Student: What surface of the target does this antibody Fv cover?

Tutor: It covers a patch of loops and neighbouring strands on biotin carboxyl carrier protein from Bacillaceae, including part of the C-terminal tail. All structures and binding effects here are computed, not measured, and may be mistaken.

Student: The target sequence is: MLKPIHAIECAQNGTIEQVYIQKNSYVYEWERLFLVKTEDGKLIDVSIGASGHITEINVTAGDPINGKLPLALLQDDFVITGSD

The starting Fv is: VH: QVQLTESGPGLVAPSQSLSITCTVSGFSLTKANIHWVRQPPGKGLEWLVVILTNGNTDYNSALKSRLSISKDNSKSQVFLKMNSLQTDDTAMYYCARMGKKDYWGQGTTLTVSS VL: DIELTQSPATLSVTPGDSVSLSCRASQSIGNWLHWYQQKSHESPRLLIKYASSRLSGIPSRFSGSGSGTDFTLSINSVETEDFGMYFCQQSASKELTFGGGTKLEIK

Predicted starting complex, target first:
């Protein structure tokens, strides 16, 4: 069975202010995953419209980010089947 | 087996308030977000609101001033309230669990008429 | 909010015809676009998630394509059971939206 993998991204440059998740955490749609402080000093939440398990976290609090790499990976709990 | 069932007043006069209950079974409200969607007769679907697993909410911005949503996890019930009803609020009202699988209630009809 | 524009509003076809239904988003939504079918007097039924991923039990004559702003639902060789309403729905933002729908009706 295939489960989609979603990259959790932030397009803005900035710094990770807080990490709310751990590897293997189960998360629900639109749950806060990260707090990012942008270069102009604003705080933005990072969330995603899918649920599932966090398989990888690539950042920690204080890390600079520039939008080139995902902050984390989420394995969707939606199962894709092609059979009738 | 997952099931959602809407219940409401059916007929309401203009300017009054609507209260509709979604009763769920086969899953916990702590493990699913619940959406409300309405459909006027012969028209399309309009998303109204979601209540998240943690109780946080997000509303259709055009209707936000008239809508509220709450839930009672222990009773497996989600409550939709809409104030200041007008005739164009006449619609079928659905509750739904969207996610890895979609589950929709059968809907409950609200008619707003004097 | 993100607006979804469906076209055409109505398709009148004969069983056996192949059709394409269009959904256009007011801004890029990646693949966060889903397709629903609604038959008369029924609740909506999810056909396709993530633009192109068909759910279990959905006939292979249904297929979805597109990304970004332009999406298509295709029905190859329409059957009598396929007549009804079709809606696209986006989940790229917390405020979900549906398109206005396309009615697929018998000619």

HC and LC mark the binder's heavy and light chains, numbered sequentially rather than by an antibody scheme. Assume LC p.Lys49Ile/p.Lys94Val were introduced, replacing lysines that rest on target Phe78 and Trp30 respectively. Is binding predicted to drop?

Tutor: Yes, it's predicted to drop sharply, so the starting design remains the incumbent. No reliable binding arrangement emerges, leaving no contacts to show which mutation matters.

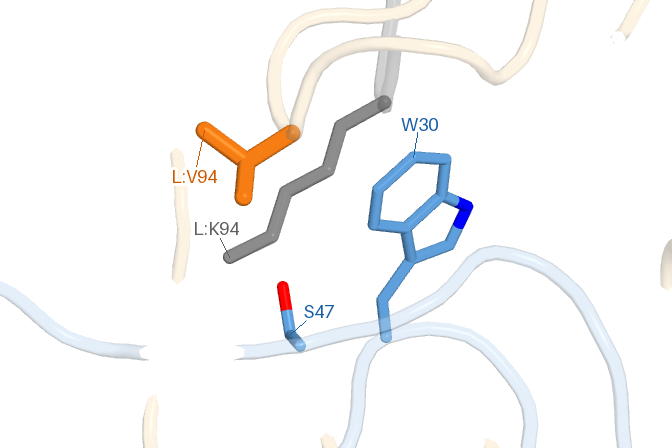
LC p.Lys94Val beside target Trp30 and Ser47, with the old side chain gray, the new one orange and target residues blue. Each close-up shows one of several predicted models, with close polar atoms joined by dashes; the discussion ignores those that don't recur across predictions.

Student: Is HC p.Asn54Phe/p.Lys101Tyr neutral for binding? Neither original residue touches the target consistently.

Tutor: No, it's predicted to be beneficial, and both mutations carry forward. HC Phe54, in CDR-H2, lies against target Tyr28 and Glu31, while HC Tyr101, in CDR-H3, meets target Val79. HC Lys100 also gains backbone hydrogen bonds to target Glu29 and Val79. The rings probably bury exposed surface and may steady CDR-H3, though their contributions can't be separated.

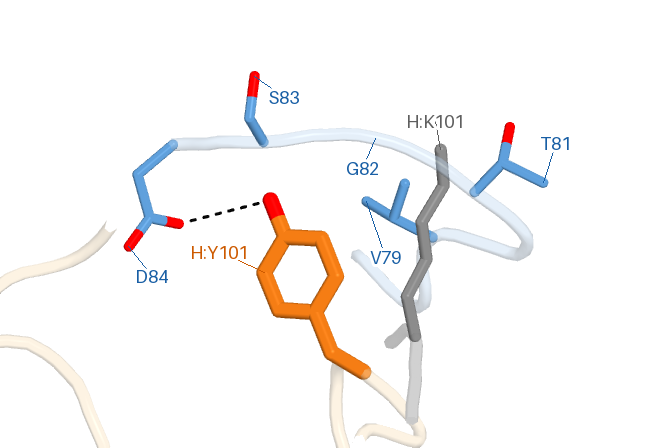
HC p.Lys101Tyr with target Val79 and Thr81 through Asp84.

Student: Would you expect HC p.Tyr101Arg/LC p.Ser56Lys to help engagement? The tyrosine contacts target Val79, and the CDR-L2 serine grazes target Ile80.

Tutor: No, it's expected to hinder engagement badly. LC Lys56 reaches target Thr81, but HC Arg101 only brushes Val79. HC Lys100 picks up target Phe78 yet loses both backbone hydrogen bonds, suggesting a less securely seated CDR-H3.

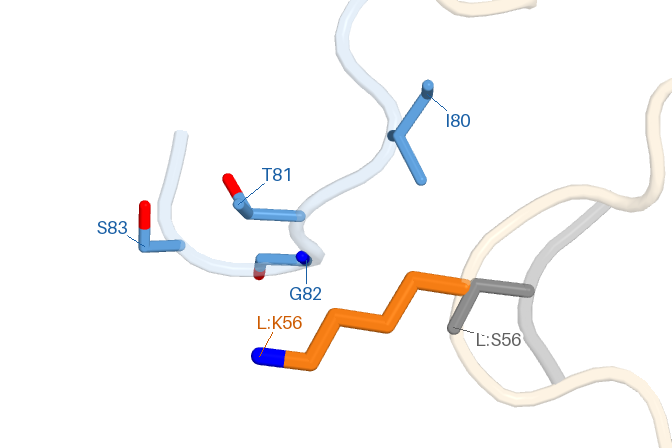
LC p.Ser56Lys with target Ile80 through Ser83.

Student: Suppose HC p.Tyr103Phe/LC p.Lys94Arg were introduced. The CDR-H3 tyrosine skims target Thr81 and Ser83, and the CDR-L3 lysine lies on target Trp30. Does predicted binding fall?

Tutor: Yes, it's predicted to fall steeply. Both mutations look conservative, but the Fv can't be placed with confidence, so the cause is unclear.

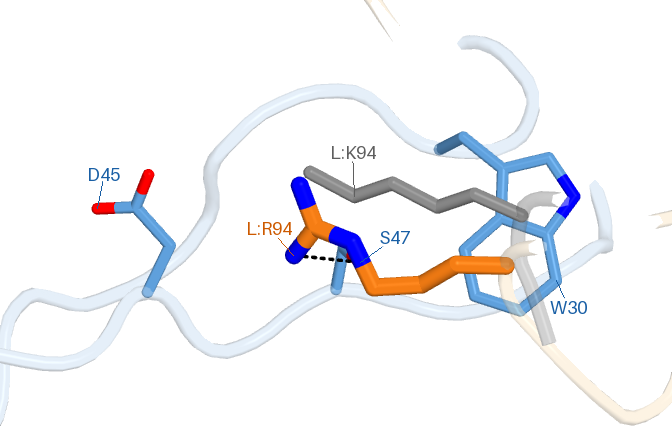
LC p.Lys94Arg with target Trp30, Asp45 and Ser47.

Student: Is HC p.Tyr103Gly/LC p.Ser91Asp a neutral change? It replaces that same tyrosine and a CDR-L3 serine lightly touching target Trp30.

Tutor: No, it's predicted to be highly detrimental, with no dependable complex. Glycine might loosen the loop, or a charge beside Trp30 might be costly to bury.

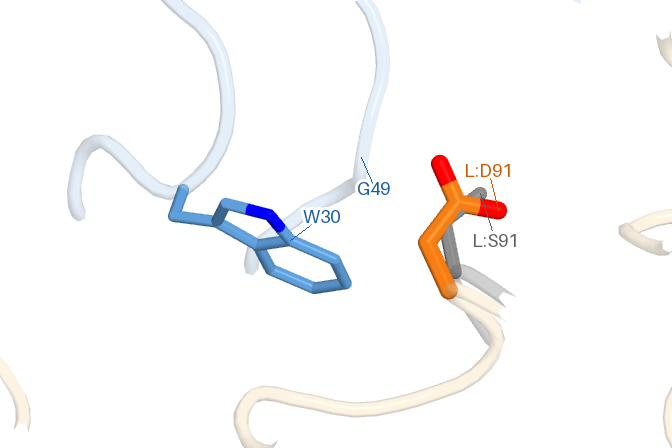
LC p.Ser91Asp, overlaid on the earlier design's pose, with target Trp30 and Gly49.

Student: Should HC p.Phe27Asn/p.Thr53Phe help? The CDR-H1 phenylalanine has no stable target contact, and the CDR-H2 threonine touches target Tyr28.

Tutor: No, modelled engagement is much poorer. HC Phe53 contacts target Tyr28 and Glu31, and HC Asn27 stays off the target, but the binder shifts. The added bulk may displace it, or the lost ring may have supported CDR-H1.

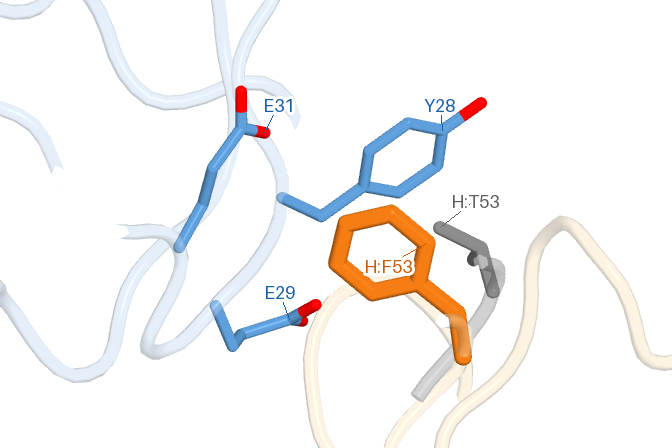
HC p.Thr53Phe with target Tyr28, Glu29 and Glu31.

Student: Assume HC p.Tyr101Lys/LC p.Trp32Tyr were made. The tyrosine sits on target Val79, while the CDR-L1 tryptophan spans target His6, Ile48, Gly49 and Ala50. Is binding predicted to drop?

Tutor: Yes, the predicted loss is large, and no trustworthy placement remains. HC Lys101 is compatible with the starting complex, so suspicion leans toward the smaller ring at LC position 32.

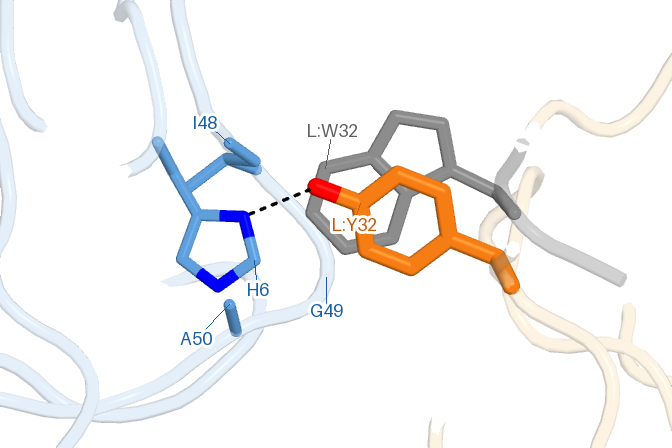
LC p.Trp32Tyr with target His6, Ile48, Gly49 and Ala50.

Student: Is HC p.Leu52Thr/LC p.Tyr50Phe neutral? The CDR-H2 leucine presses on target Trp30. The CDR-L2 tyrosine touches target Pro4, His6 and Asp76, hydrogen-bonding to the last.

Tutor: No, it's computed to be very damaging, and the binding geometry is uncertain. Threonine offers less nonpolar surface, and phenylalanine lacks the hydroxyl for that bond. Either could matter.

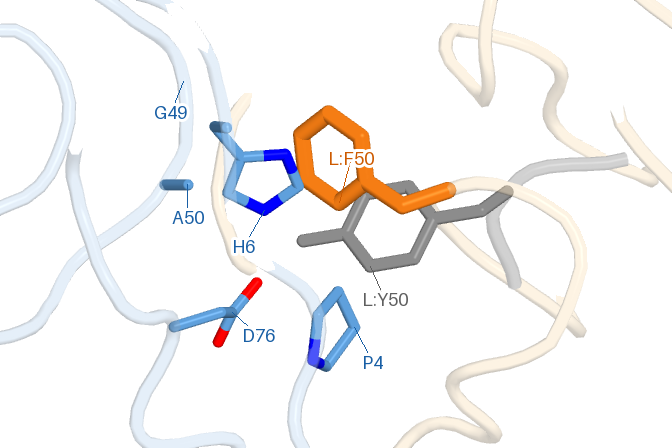
LC p.Tyr50Phe with target Pro4, His6 and Asp76.

Student: Would HC p.Tyr101Phe/LC p.Ser56Leu help, where the incumbent contacts target Val79 and just reaches target Ile80?

Tutor: No, it's expected to hinder engagement. HC Phe101 keeps Val79, whereas LC Leu56 finds no lasting contact. The cost could come from the missing tyrosine hydroxyl or from replacing the small, polar serine.

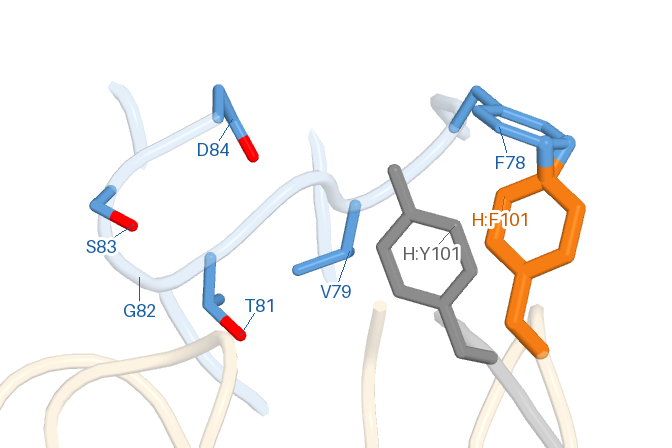
HC p.Tyr101Phe with target Phe78, Val79 and Thr81 through Asp84.

Student: Suppose HC p.Tyr101Leu/LC p.Ala92Val were introduced, changing the residue on target Val79 and a CDR-L3 alanine grazing target Trp30. Does predicted binding drop?

Tutor: No, it's predicted to stay about level, and the incumbent stands. HC Leu101 still covers Val79, and LC Val92 only skims Trp30. A nonpolar side chain without a ring can apparently serve at HC position 101.

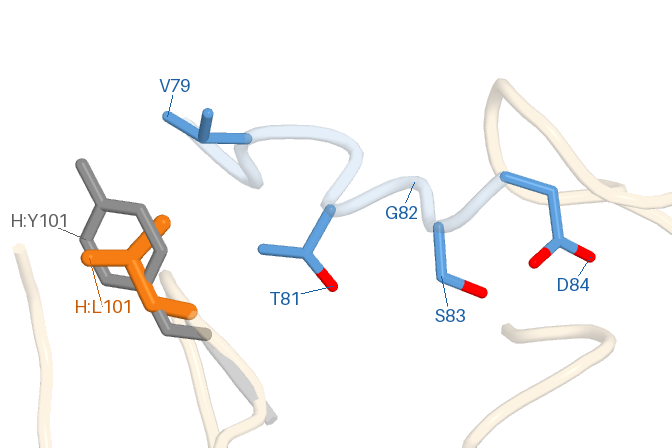
HC p.Tyr101Leu with target Val79 and Thr81 through Asp84.

Student: Is HC p.Phe27Ile/LC p.Trp32Tyr neutral? The phenylalanine makes no regular target contact, while the tryptophan covers target His6 and Ile48 through Ala50.

Tutor: No, it's predicted to be severely detrimental, with no convincing complex. Both designs containing LC Tyr32 fare badly, suggesting this patch suits tryptophan's broad face, although neither isolates that mutation.

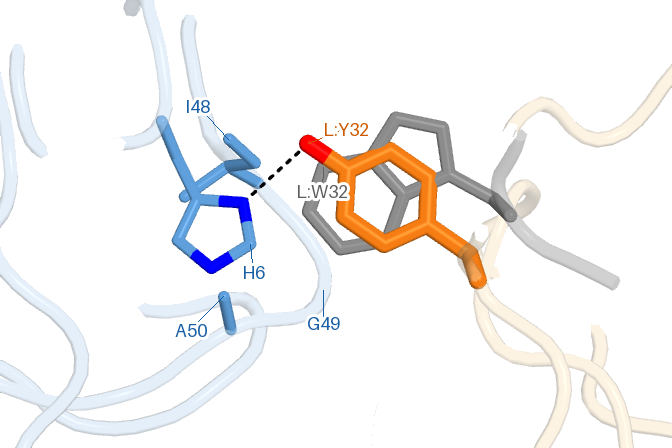
LC p.Trp32Tyr beside target His6 and Ile48 through Ala50.

Student: Would you expect LC p.Ser53Ile/p.Lys94Met to help? The CDR-L2 serine has no consistent target partner, and the lysine rests on target Trp30.

Tutor: Yes, it's predicted to help, and this design becomes the incumbent. LC Ile53 nestles against target Met1, Pro4 and Phe78, and LC Met94 keeps Trp30, though HC Asn33 loses a hydrogen bond to the backbone of target Glu29. Isoleucine plausibly fills out a hydrophobic patch, while methionine offers lysine's flexible reach without its charge. Neither earns the credit alone.

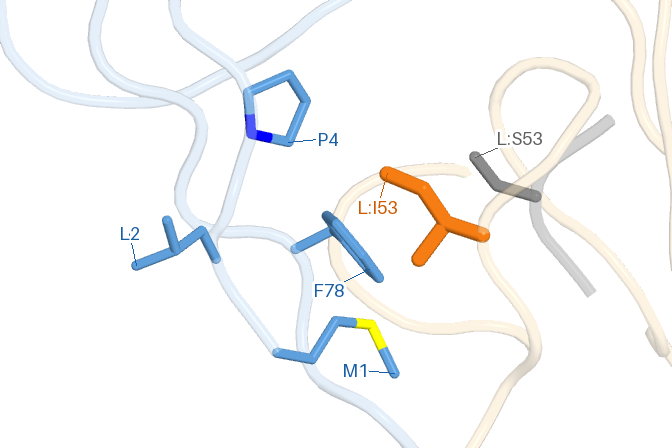
LC p.Ser53Ile with target Met1, Leu2, Pro4 and Phe78.

Student: Assume HC p.Asn33Trp/LC p.Met94Leu were introduced. The CDR-H1 asparagine now just brushes target Glu29, and the methionine contacts target Trp30. Is binding predicted to drop?

Tutor: Yes, it's predicted to drop greatly, leaving no reliable contacts to inspect. Tryptophan may crowd the interface, or branched leucine may fit less well than methionine.

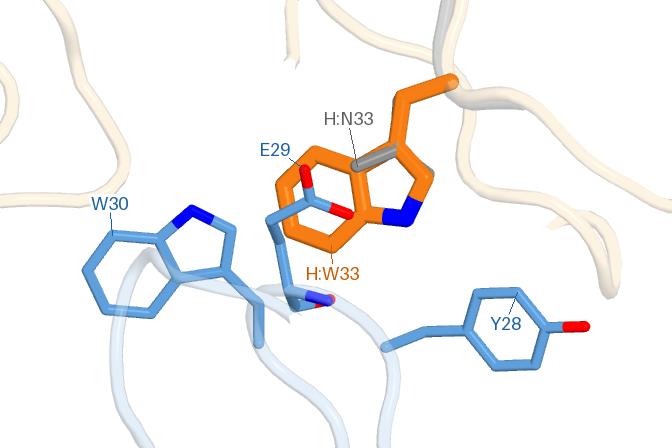
HC p.Asn33Trp, overlaid on the earlier design's pose, with target Tyr28, Glu29 and Trp30.

Student: Is HC p.Tyr101Leu/LC p.Tyr50Leu neutral? The HC tyrosine meets target Val79. The LC tyrosine touches target Pro4, His6, Phe78 and Asp76, its hydrogen-bond partner.

Tutor: No, it's predicted to be detrimental. LC Leu50 retains only Pro4 and His6, LC Ile53 loses Pro4, and HC Leu101 contacts target Asp84 instead of Val79, though HC Asn33 regains its hydrogen bond. Since HC Leu101 is tolerated in another design, losing LC Tyr50 is the likelier cause.

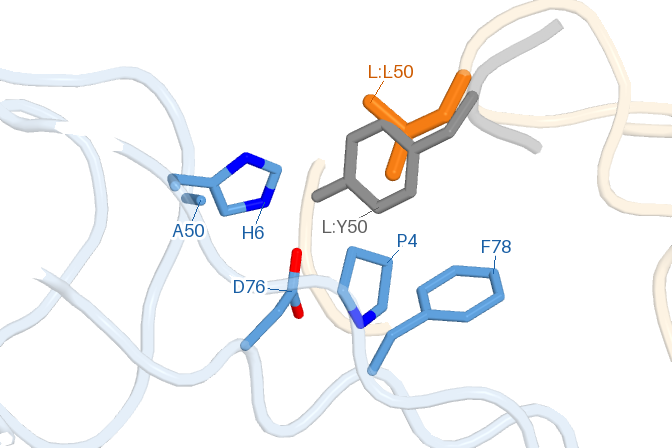
LC p.Tyr50Leu with target Pro4, His6, Asp76 and Phe78.

Student: Would HC p.Lys100Tyr/LC p.Ile53Tyr help? The lysine touches target Asp77 and Val79, with a salt bridge to Asp77 and backbone hydrogen bonds to target Glu29 and Val79. The isoleucine meets target Met1, Pro4 and Phe78.

Tutor: No, it's expected to hinder engagement severely. HC Tyr100 still touches Asp77 but lacks the salt bridge and both backbone bonds, and LC Tyr53 misses Met1. HC Phe54 leaves target Tyr28, and LC Leu55 trades target Ile80 for Phe78. HC Asn33 recovers its hydrogen bond, but that probably can't offset losing the lysine's polar network.

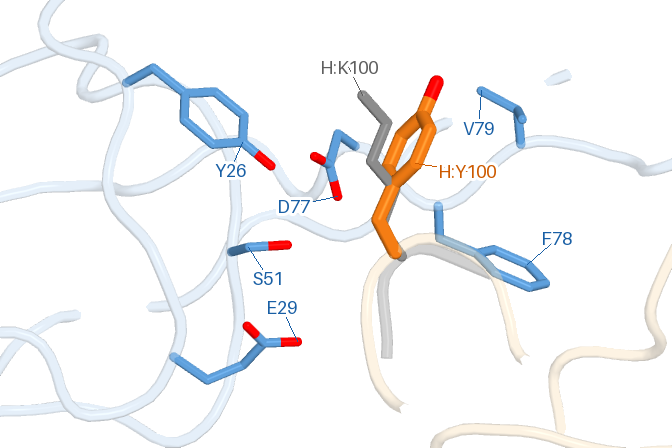
HC p.Lys100Tyr with target Glu29, Asp77, Phe78 and Val79.

Student: Which design is best overall?

Tutor: The one combining HC p.Asn54Phe/p.Lys101Tyr with LC p.Ser53Ile/p.Lys94Met. It's predicted to bind far better than the start, with moderate confidence in its interface. Its sequence is: VH: QVQLTESGPGLVAPSQSLSITCTVSGFSLTKANIHWVRQPPGKGLEWLVVILTFGNTDYNSALKSRLSISKDNSKSQVFLKMNSLQTDDTAMYYCARMGKYDYWGQGTTLTVSS VL: DIELTQSPATLSVTPGDSVSLSCRASQSIGNWLHWYQQKSHESPRLLIKYASIRLSGIPSRFSGSGSGTDFTLSINSVETEDFGMYFCQQSASMELTFGGGTKLEIK

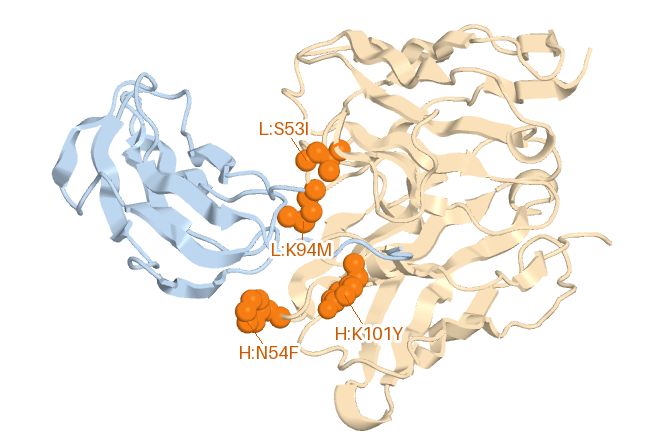
The whole final complex, with the target pale blue, the binder pale orange and side chains differing from the start as orange spheres.

Student: What does this target want from a binder?

Tutor: The predictions favor adding nonpolar contacts around preserved anchors, though paired mutations make each assignment tentative. The apparent anchors are LC Trp32 across target His6 and Ile48 through Ala50, LC Tyr50 hydrogen-bonded to target Asp76, and positively charged HC Lys100 paired with target Asp77, its backbone bonds intact.

Around them, the predictions favor an aromatic ring at HC position 54 for target Tyr28, tyrosine or perhaps leucine at HC position 101 for target Val79, and LC Ile53 joining LC Lys49 on target Phe78. HC Leu52 and flexible LC Met94 suit target Trp30. They disfavor shrinking the aromatic anchors, placing a positive charge at HC position 101, adding bulk at HC positions 33 or 53, and assuming that peripheral HC Phe27 and HC Tyr103 are free to change.